Interviewer: The target is an exo-alpha-sialidase, possibly a single domain of it: MAPALDGEFGFAASGTCISTAAGRWYLASGGVDPGRVLRSPDGYHWDASGSEIGGGASVGVFSVRFRDAFRGIATGGDFNVANGSAYTSAWSQDGGETWTASEVFPGGYRSGASWAPGLCGVAVAVGPSGSDFTLDGGRTWKTFDTGSFDSVECLSGRVCWASGSRGRVGKLTLR

The starting design is a 79-residue minibinder: MKFELEEMIDNLYDEDGNLNYDELKKMSDEDLEEMLKAMNPPRRAERDGDTIYIYRPILVEENGKLKLKYKLIAKARLR

Structure prediction before any mutation:
């Protein structure tokens, strides 16, 4: 299996993700404490904020997703502790200037996350030990699956695609 | 709300890293198109000194085979 194709990270072995929204770039970081979210208006000049997600050799922010200029979620954790739930997610309402830890964390380390377009406050997070959803913009998460995935993208408000190691692919439909 | 998960593909890639067309042919055209669109966004970051390079995957045809390559889309400096 060629796991380097989908969901592959190469950021000084810390494994970070990039995304864009509302004219900004966002970059998730780890490898040092604290895990940070970097943002840029142009992809060349970056500032950083603390994410409320830990940082370390195997700990950091793995996904940062904004639905508009203000509202975003960050997920991550310790990839060596797949079921370690504490401080695996945070949310922002100011475009990533500040972050607040979730009140109820996902069920473990979550490497990928995606907003459900057109559904206010709804997002999905996936990881090696399971998948969670939020209905309140990342403030609380609920586990709905225990299968292993690495990344997820919701292209419509009710359909998401998740992928994992070995090229495993799942379709998530929200009813 | 109710979330339903359907396992679509066990092995998207064969042993050589090529797409497993036997699995893909079983999908409806709509699902296949949507899945491929969703799976193109994953990015990879690599570091060389103070510079981080951000790539996205693309599919290219090379010698009659589809291959996954990474296209540079951004640079970032840590200091």
């Amino acid at each position: 299996m060629a796991p380097a194709l989908d969901g592959e990270f190469g950021f000084a072995a810390s494994g970070t993700c990039i995304s864009t929204a509302a004219g900004r770039w966002y970059l998730a970081s780890g490898g040092v404490d604290p895990g940070r979210v970097l943002r840029s208006p142009d992809g060349y000049h970056w500032d950083a904020s603390g994410s409320e997600i830990g940082g370390g050799a195997s700990v950091g922010v793995f996904s940062v997703r904004f639905r508009d200029a203000f509202r975003g979620i960050a997920t991550g954790g310790d990839f060596n502790v797949a079921n370690g739930s504490a401080y695996t997610s945070a949310w922002s309402q100011d475009g990533g200037e500040t972050w607040t830890a979730s009140e109820v964390f996902p069920g473990g380390y979550r490497s990928g996350a995606s907003w459900a377009p057109g559904l206010c406050g709804v997002a999905v997070a996936v990881g090696p030990s399971g998948s969670d959803f939020t209905l309140d913009g990342g403030r609380t998460w609920k586990t709905f699956d225990t299968g292993s995935f690495d990344s997820v993208e919701c292209l419509s408000g009710r359909v998401c695609w998740a992928s994992g190691s070995r090229g495993r692919v799942g379709k998530l439909t929200l009813r | 709300m109710k979330f339903e998960l359907e396992e679509m593909i066990d092995n998207l890639y064969d042993e050589d890293g090529n797409l497993n067309y036997d699995e893909l042919k079983k999908m409806s055209d709509e699902d296949l198109e949507e899945m491929l669109k969703a799976m193109n966004p994953p990015r990879r970051a690599e570091r060389d000194g103070d510079t981080i390079y951000i790539y996205r995957p693309i599919l290219v045809e090379e010698n009659g085979k589809l291959k996954l390559k990474y296209k540079l889309i951004a640079k970032a400096r840590l200091r």

Where do they meet?

Designer: The binder's first strand pairs, backbone to backbone, with the target strand from V169 to R175. Binder F3 and L5 rest among hydrophobic target residues, including F144, F149 and L172, while the second helix covers target L155 and W161. All structures and binding effects here are model predictions, and experiments might show something different.

Interviewer: With that design as the parent, what does I9A+Y13I do?

Designer: Computed binding goes down. In the parent, I9 lies against target V169 and shares a backbone hydrogen bond with it, while loop residue Y13 only grazes target L5 and G167. The variant has no reliable placement, and neither substitution can be singled out.

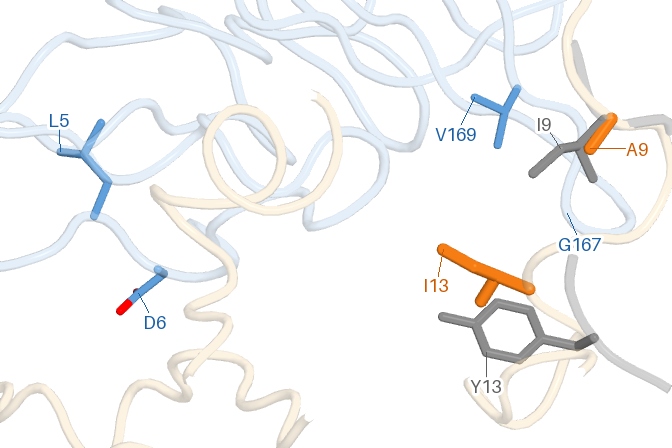
I9A+Y13I near target L5, D6, G167 and V169, with old side chains gray, new ones orange and target residues blue. Throughout, dashed lines are the polar contacts of just the one model drawn; only those that persist from model to model count as bonds in the text.

Interviewer: What about Y13H+A38H?

Designer: It also scores below the parent, with an uncertain binding position. Binder A38 faces target E153, L155 and W161 from the second helix. Histidine may crowd that spot, though Y13H could contribute.

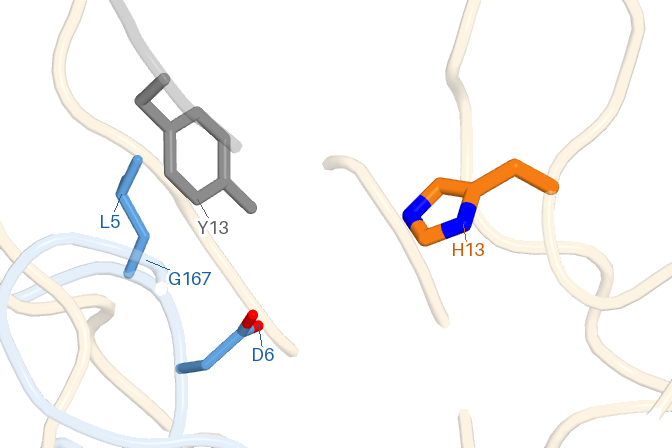
Y13H laid onto the parent's pose, near target L5, D6 and G167.

Interviewer: And E7D alone?

Designer: It is predicted to be neutral, so the parent stays. The shorter acid loses the salt bridge to target R168, and the binder shifts. That bridge seems dispensable here.

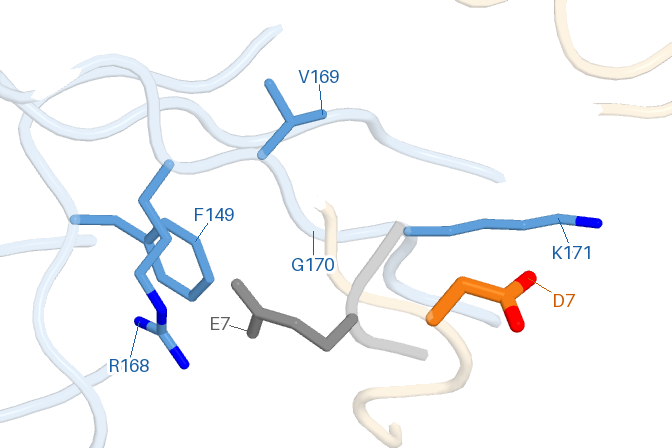
E7D with target F149, R168, V169, G170 and K171.

Interviewer: How does E4I+R43T+A45S fare?

Designer: It scores level with the parent and is not kept. I4 retains the backbone bond to target T173 and lies against R175, but cannot form the salt bridge. T43 and S45 only brush the target. As the binder shifts, its F3 gains target V122 and C160 while its M8 leaves W161, so gains may offset losses.

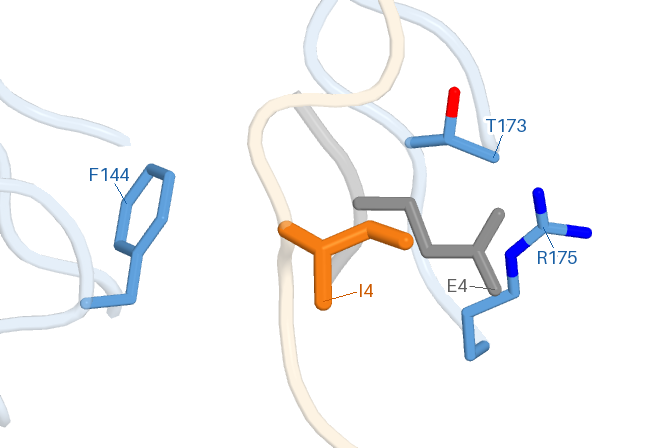
E4I beside target F144, T173 and R175.

Interviewer: What comes of M1F+I9A+P41K?

Designer: This step is expected to enhance affinity and becomes the parent. At the binder's tip, F1 reaches target L135 as well as L174. In the second helix, K41 settles against target E153 and L155, where proline hardly reaches E153, and a positive side chain plausibly suits that acid. A9 keeps its contacts with target V169. The binder also shifts, so the credit cannot be divided.

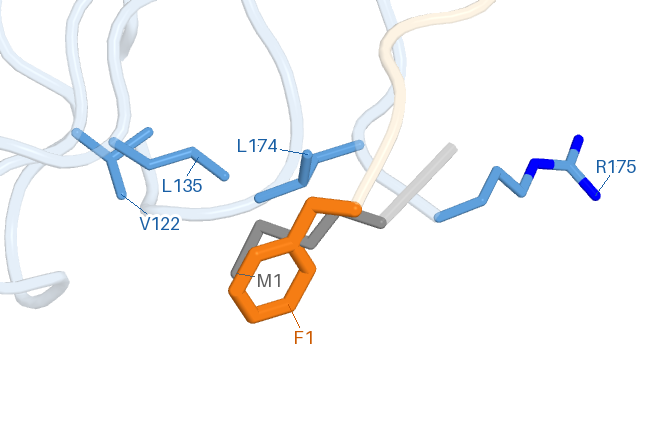
M1F among target V122, L135, L174 and R175.

Interviewer: From that parent, what does E4W+E7V+L12V give?

Designer: It is predicted to be deleterious. W4 and V7 touch target R175 and R168, respectively, but both salt bridges disappear. V12 stays on target G167 and V169 while losing a backbone bond to R166. Since earlier steps tolerate losing either bridge, the cost may come from losing both, or from the particular new side chains.

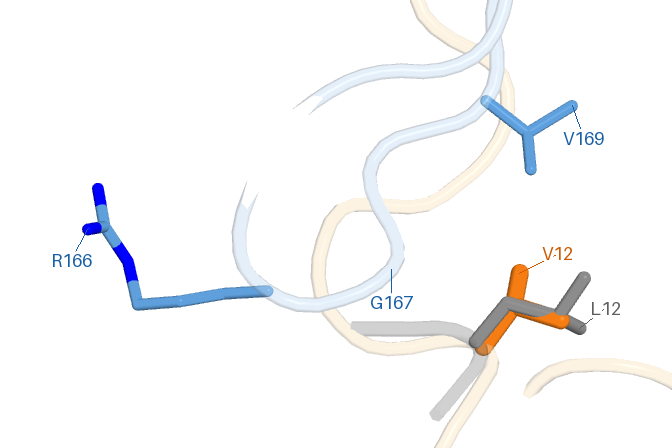
L12V next to target R166, G167 and V169.

Interviewer: And the single substitution M27Q?

Designer: It is expected to reduce affinity. Binder M27 leans from a loop onto target W161, and the glutamine variant cannot be placed with confidence. A polar amide probably suits that aromatic surface, or the binder's own packing, less well.

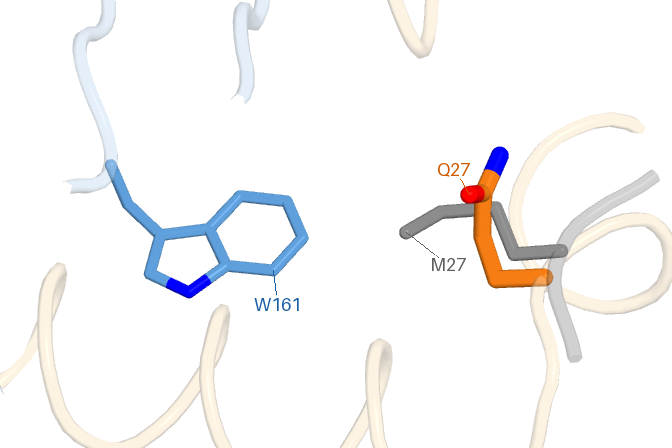
M27Q beside target W161.

Interviewer: What happens with A38W+R43S?

Designer: Computed binding falls, and no dependable arrangement emerges. Tryptophan may be too large where A38 meets target L155 and W161. However, this parent's R43 touches target I18 and bonds to the backbone of G15, so replacing it could matter too.

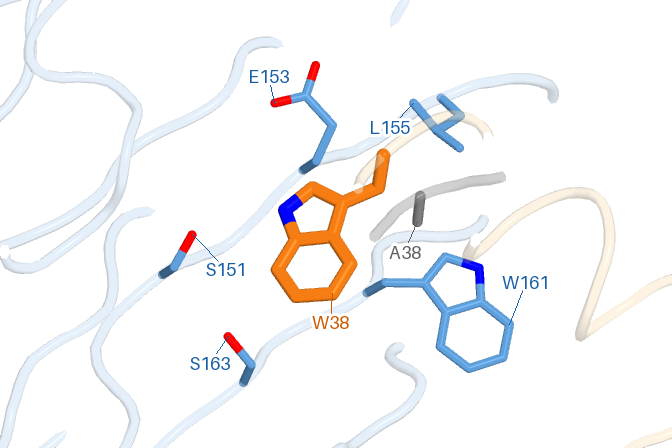
A38W facing target S151, E153, L155, W161 and S163.

Interviewer: How about F3W+M8F+Y13L?

Designer: That combination scores below the parent. W3 fills much the same pocket as F3 but loses target V122. F8 keeps the strand pairing yet gives up packing against target V169 and G170, and L13 loses a backbone bond to target R166. Larger rings apparently bring no closer fit, although no substitution is isolated.

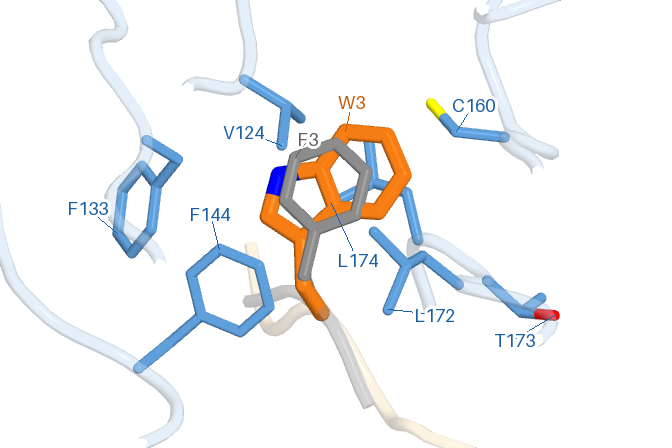
F3W amid target V124, F133, F144, C160, L172, T173 and L174.

Interviewer: What is the prediction for E7F+L12D+I54F?

Designer: It is predicted to be very harmful, and the bound arrangement is unresolved. In the parent, E7 pairs with target R168, L12 covers target G167 and V169, and I54 in the third strand meets target I18 and W25. Burying a charge at position 12 or adding bulk at 54 could each be costly.

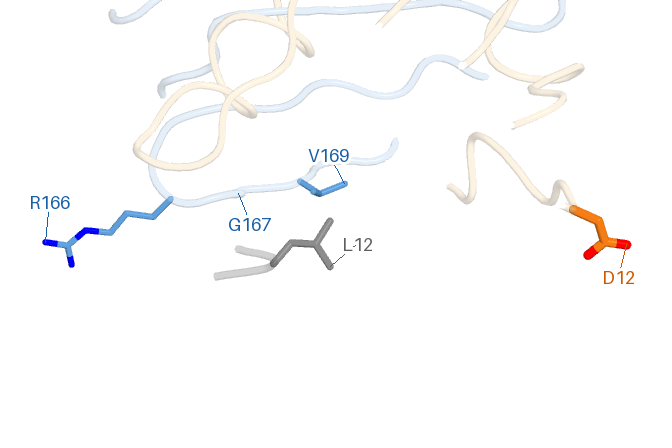
L12D laid onto the parent's pose, by target R166, G167 and V169.

Interviewer: And L12N+R79Y?

Designer: This is expected to reduce affinity, again without a trustworthy placement. The binder's terminal R79 only skims target Y44, so losing leucine's nonpolar contact with target V169 is the likelier cause, though that is an inference.

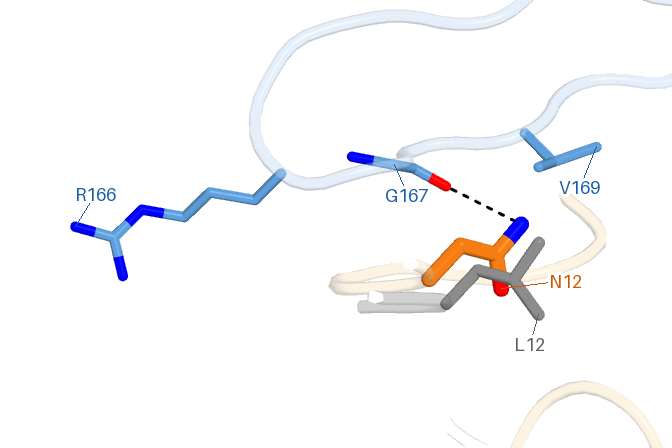
L12N alongside target R166, G167 and V169.

Interviewer: Where does L5F+M35K+A38R land?

Designer: It scores far below the parent and has no clear binding position. Binder L5 normally fits against target F149, G170 and L172, while M35 and A38 both cover target W161. Two long, charged side chains probably suit that ring poorly, and phenylalanine may crowd the strand.

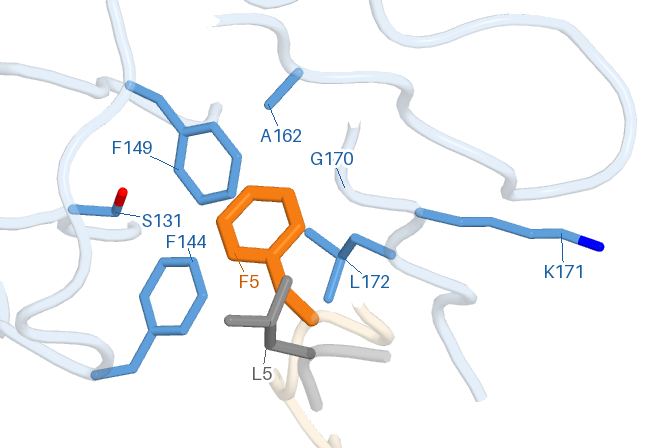
L5F with surrounding target residues including F144, F149, G170 and L172.

Interviewer: What about L12S+M35I+A45N?

Designer: Computed binding drops sharply. In the parent, L12 and M35 share target V169, and A45 in the second strand touches target I18. The variant's contacts are uncertain, but it puts polar groups at two nonpolar contacts and a beta-branched residue in a helix, any of which might hurt.

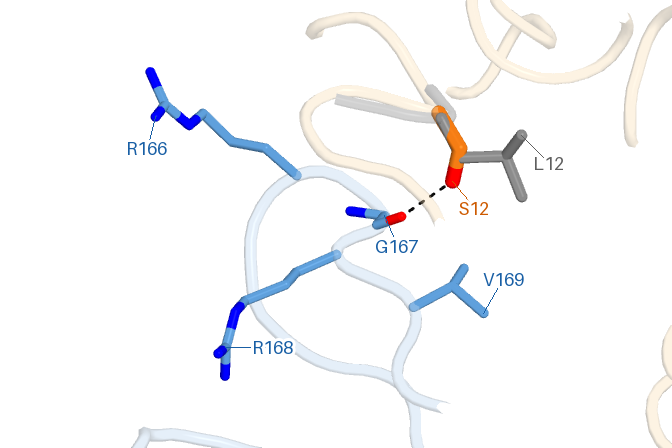
L12S near target R166, G167, R168 and V169.

Interviewer: What does R43L do by itself?

Designer: It is predicted to be beneficial and is carried forward. Arginine in this loop touches target I18 and makes a backbone bond to G15, whereas leucine lies against target W25. Hydrophobic contact with that ring seems to outweigh those losses, along with binder L12's bond to target R166 and binder M27's contact with target W161.

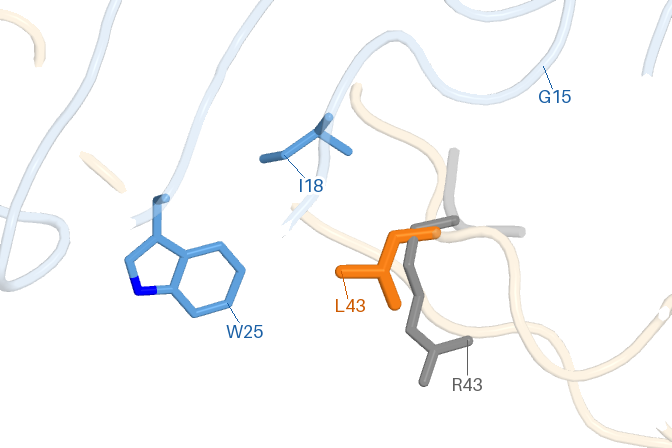
R43L with target G15, I18 and W25.

Interviewer: How does L5G+E7I+L43S compare with this parent?

Designer: It is expected to reduce affinity greatly. Glycine gives up L5's packing against target F149, G170 and L172, and serine loses target W25. I7 touches target R168, whose salt bridge passes to binder D10. Removing the two leucines is the likeliest cause, and glycine may also loosen the strand.

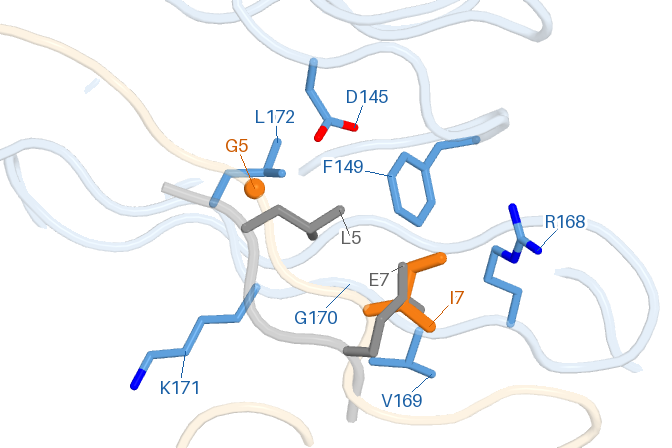
L5G+E7I with target residues including F149, R168, G170 and L172.

Interviewer: And K2S+A76L?

Designer: Computed binding goes up substantially, making this the parent. In the fourth strand, L76 keeps alanine's contacts with target G43 and W46 and extends to W25, while binder R77 gains a backbone bond to target G43. S2 keeps its backbone bond to target R175 and adds contact with F133. Leucine plausibly fills space between the two tryptophans, but either substitution could drive the gain.

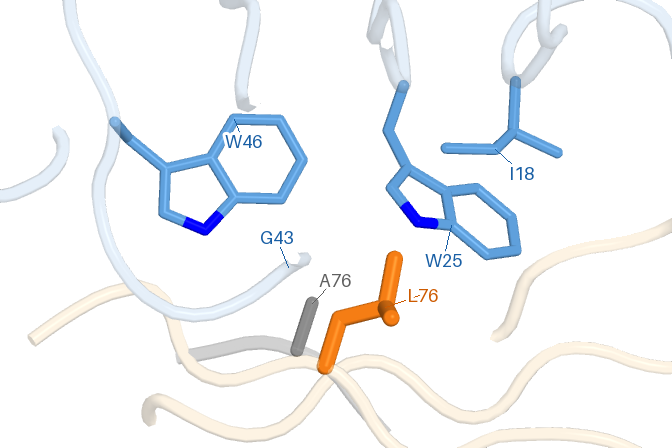
A76L among target I18, W25, G43 and W46.

Interviewer: What follows from E4K+L5I+Y13I?

Designer: It is predicted to be strongly deleterious. K4 keeps its backbone bond but loses the salt bridge to target R175, which it may repel. I13 has only a faint hold on target G167. I5 actually touches more of the target, yet binder F3 loses target V122, C160 and T173, suggesting that the strand sits less well.

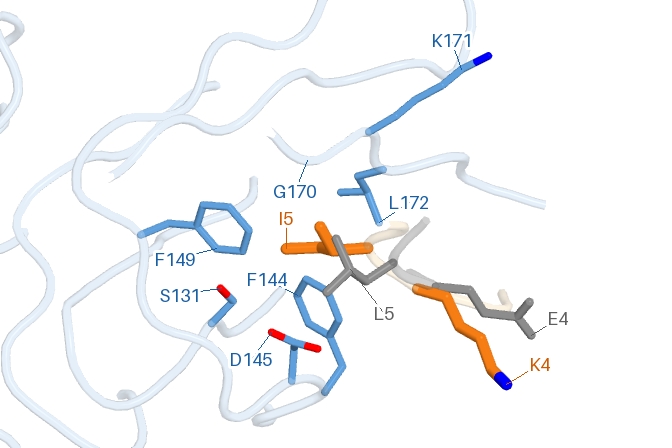
E4K+L5I with target residues including F144, D145, F149 and L172.

Interviewer: Which design comes out best overall?

Designer: The one carrying M1F+K2S+I9A+P41K+R43L+A76L, which scores far above the start and has a confidently predicted interface: FSFELEEMADNLYDEDGNLNYDELKKMSDEDLEEMLKAMNKPLRAERDGDTIYIYRPILVEENGKLKLKYKLIAKLRLR

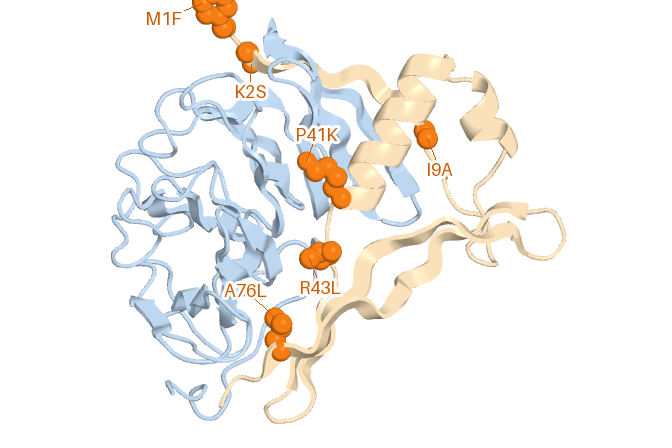
The final complex, with the target pale blue, the binder pale orange and side chains that differ from the start as orange spheres.

Interviewer: So what does this target want from a binder?

Designer: The predictions favor a strand paired along target V169 to R175, with binder F3 and L5 filling the adjoining hydrophobic pockets and L12 covering target V169. Binder E4 and E7 complement the target's arginines, though either salt bridge seems expendable alone. On the helix, the favored pattern is nonpolar M35 and small A38 over target W161, with K41 beside target E153. Around target I18, W25 and W46, it is aliphatic side chains at binder positions 43, 45, 54 and 76, with leucine at 43 the only gain shown in isolation.

The predictions disfavor polar residues at binder positions 12 and 27, bulk at 38, a positive charge at 4, and replacing L5 or Y13. Apart from M27Q, those warnings come from combined substitutions, so each is tentative.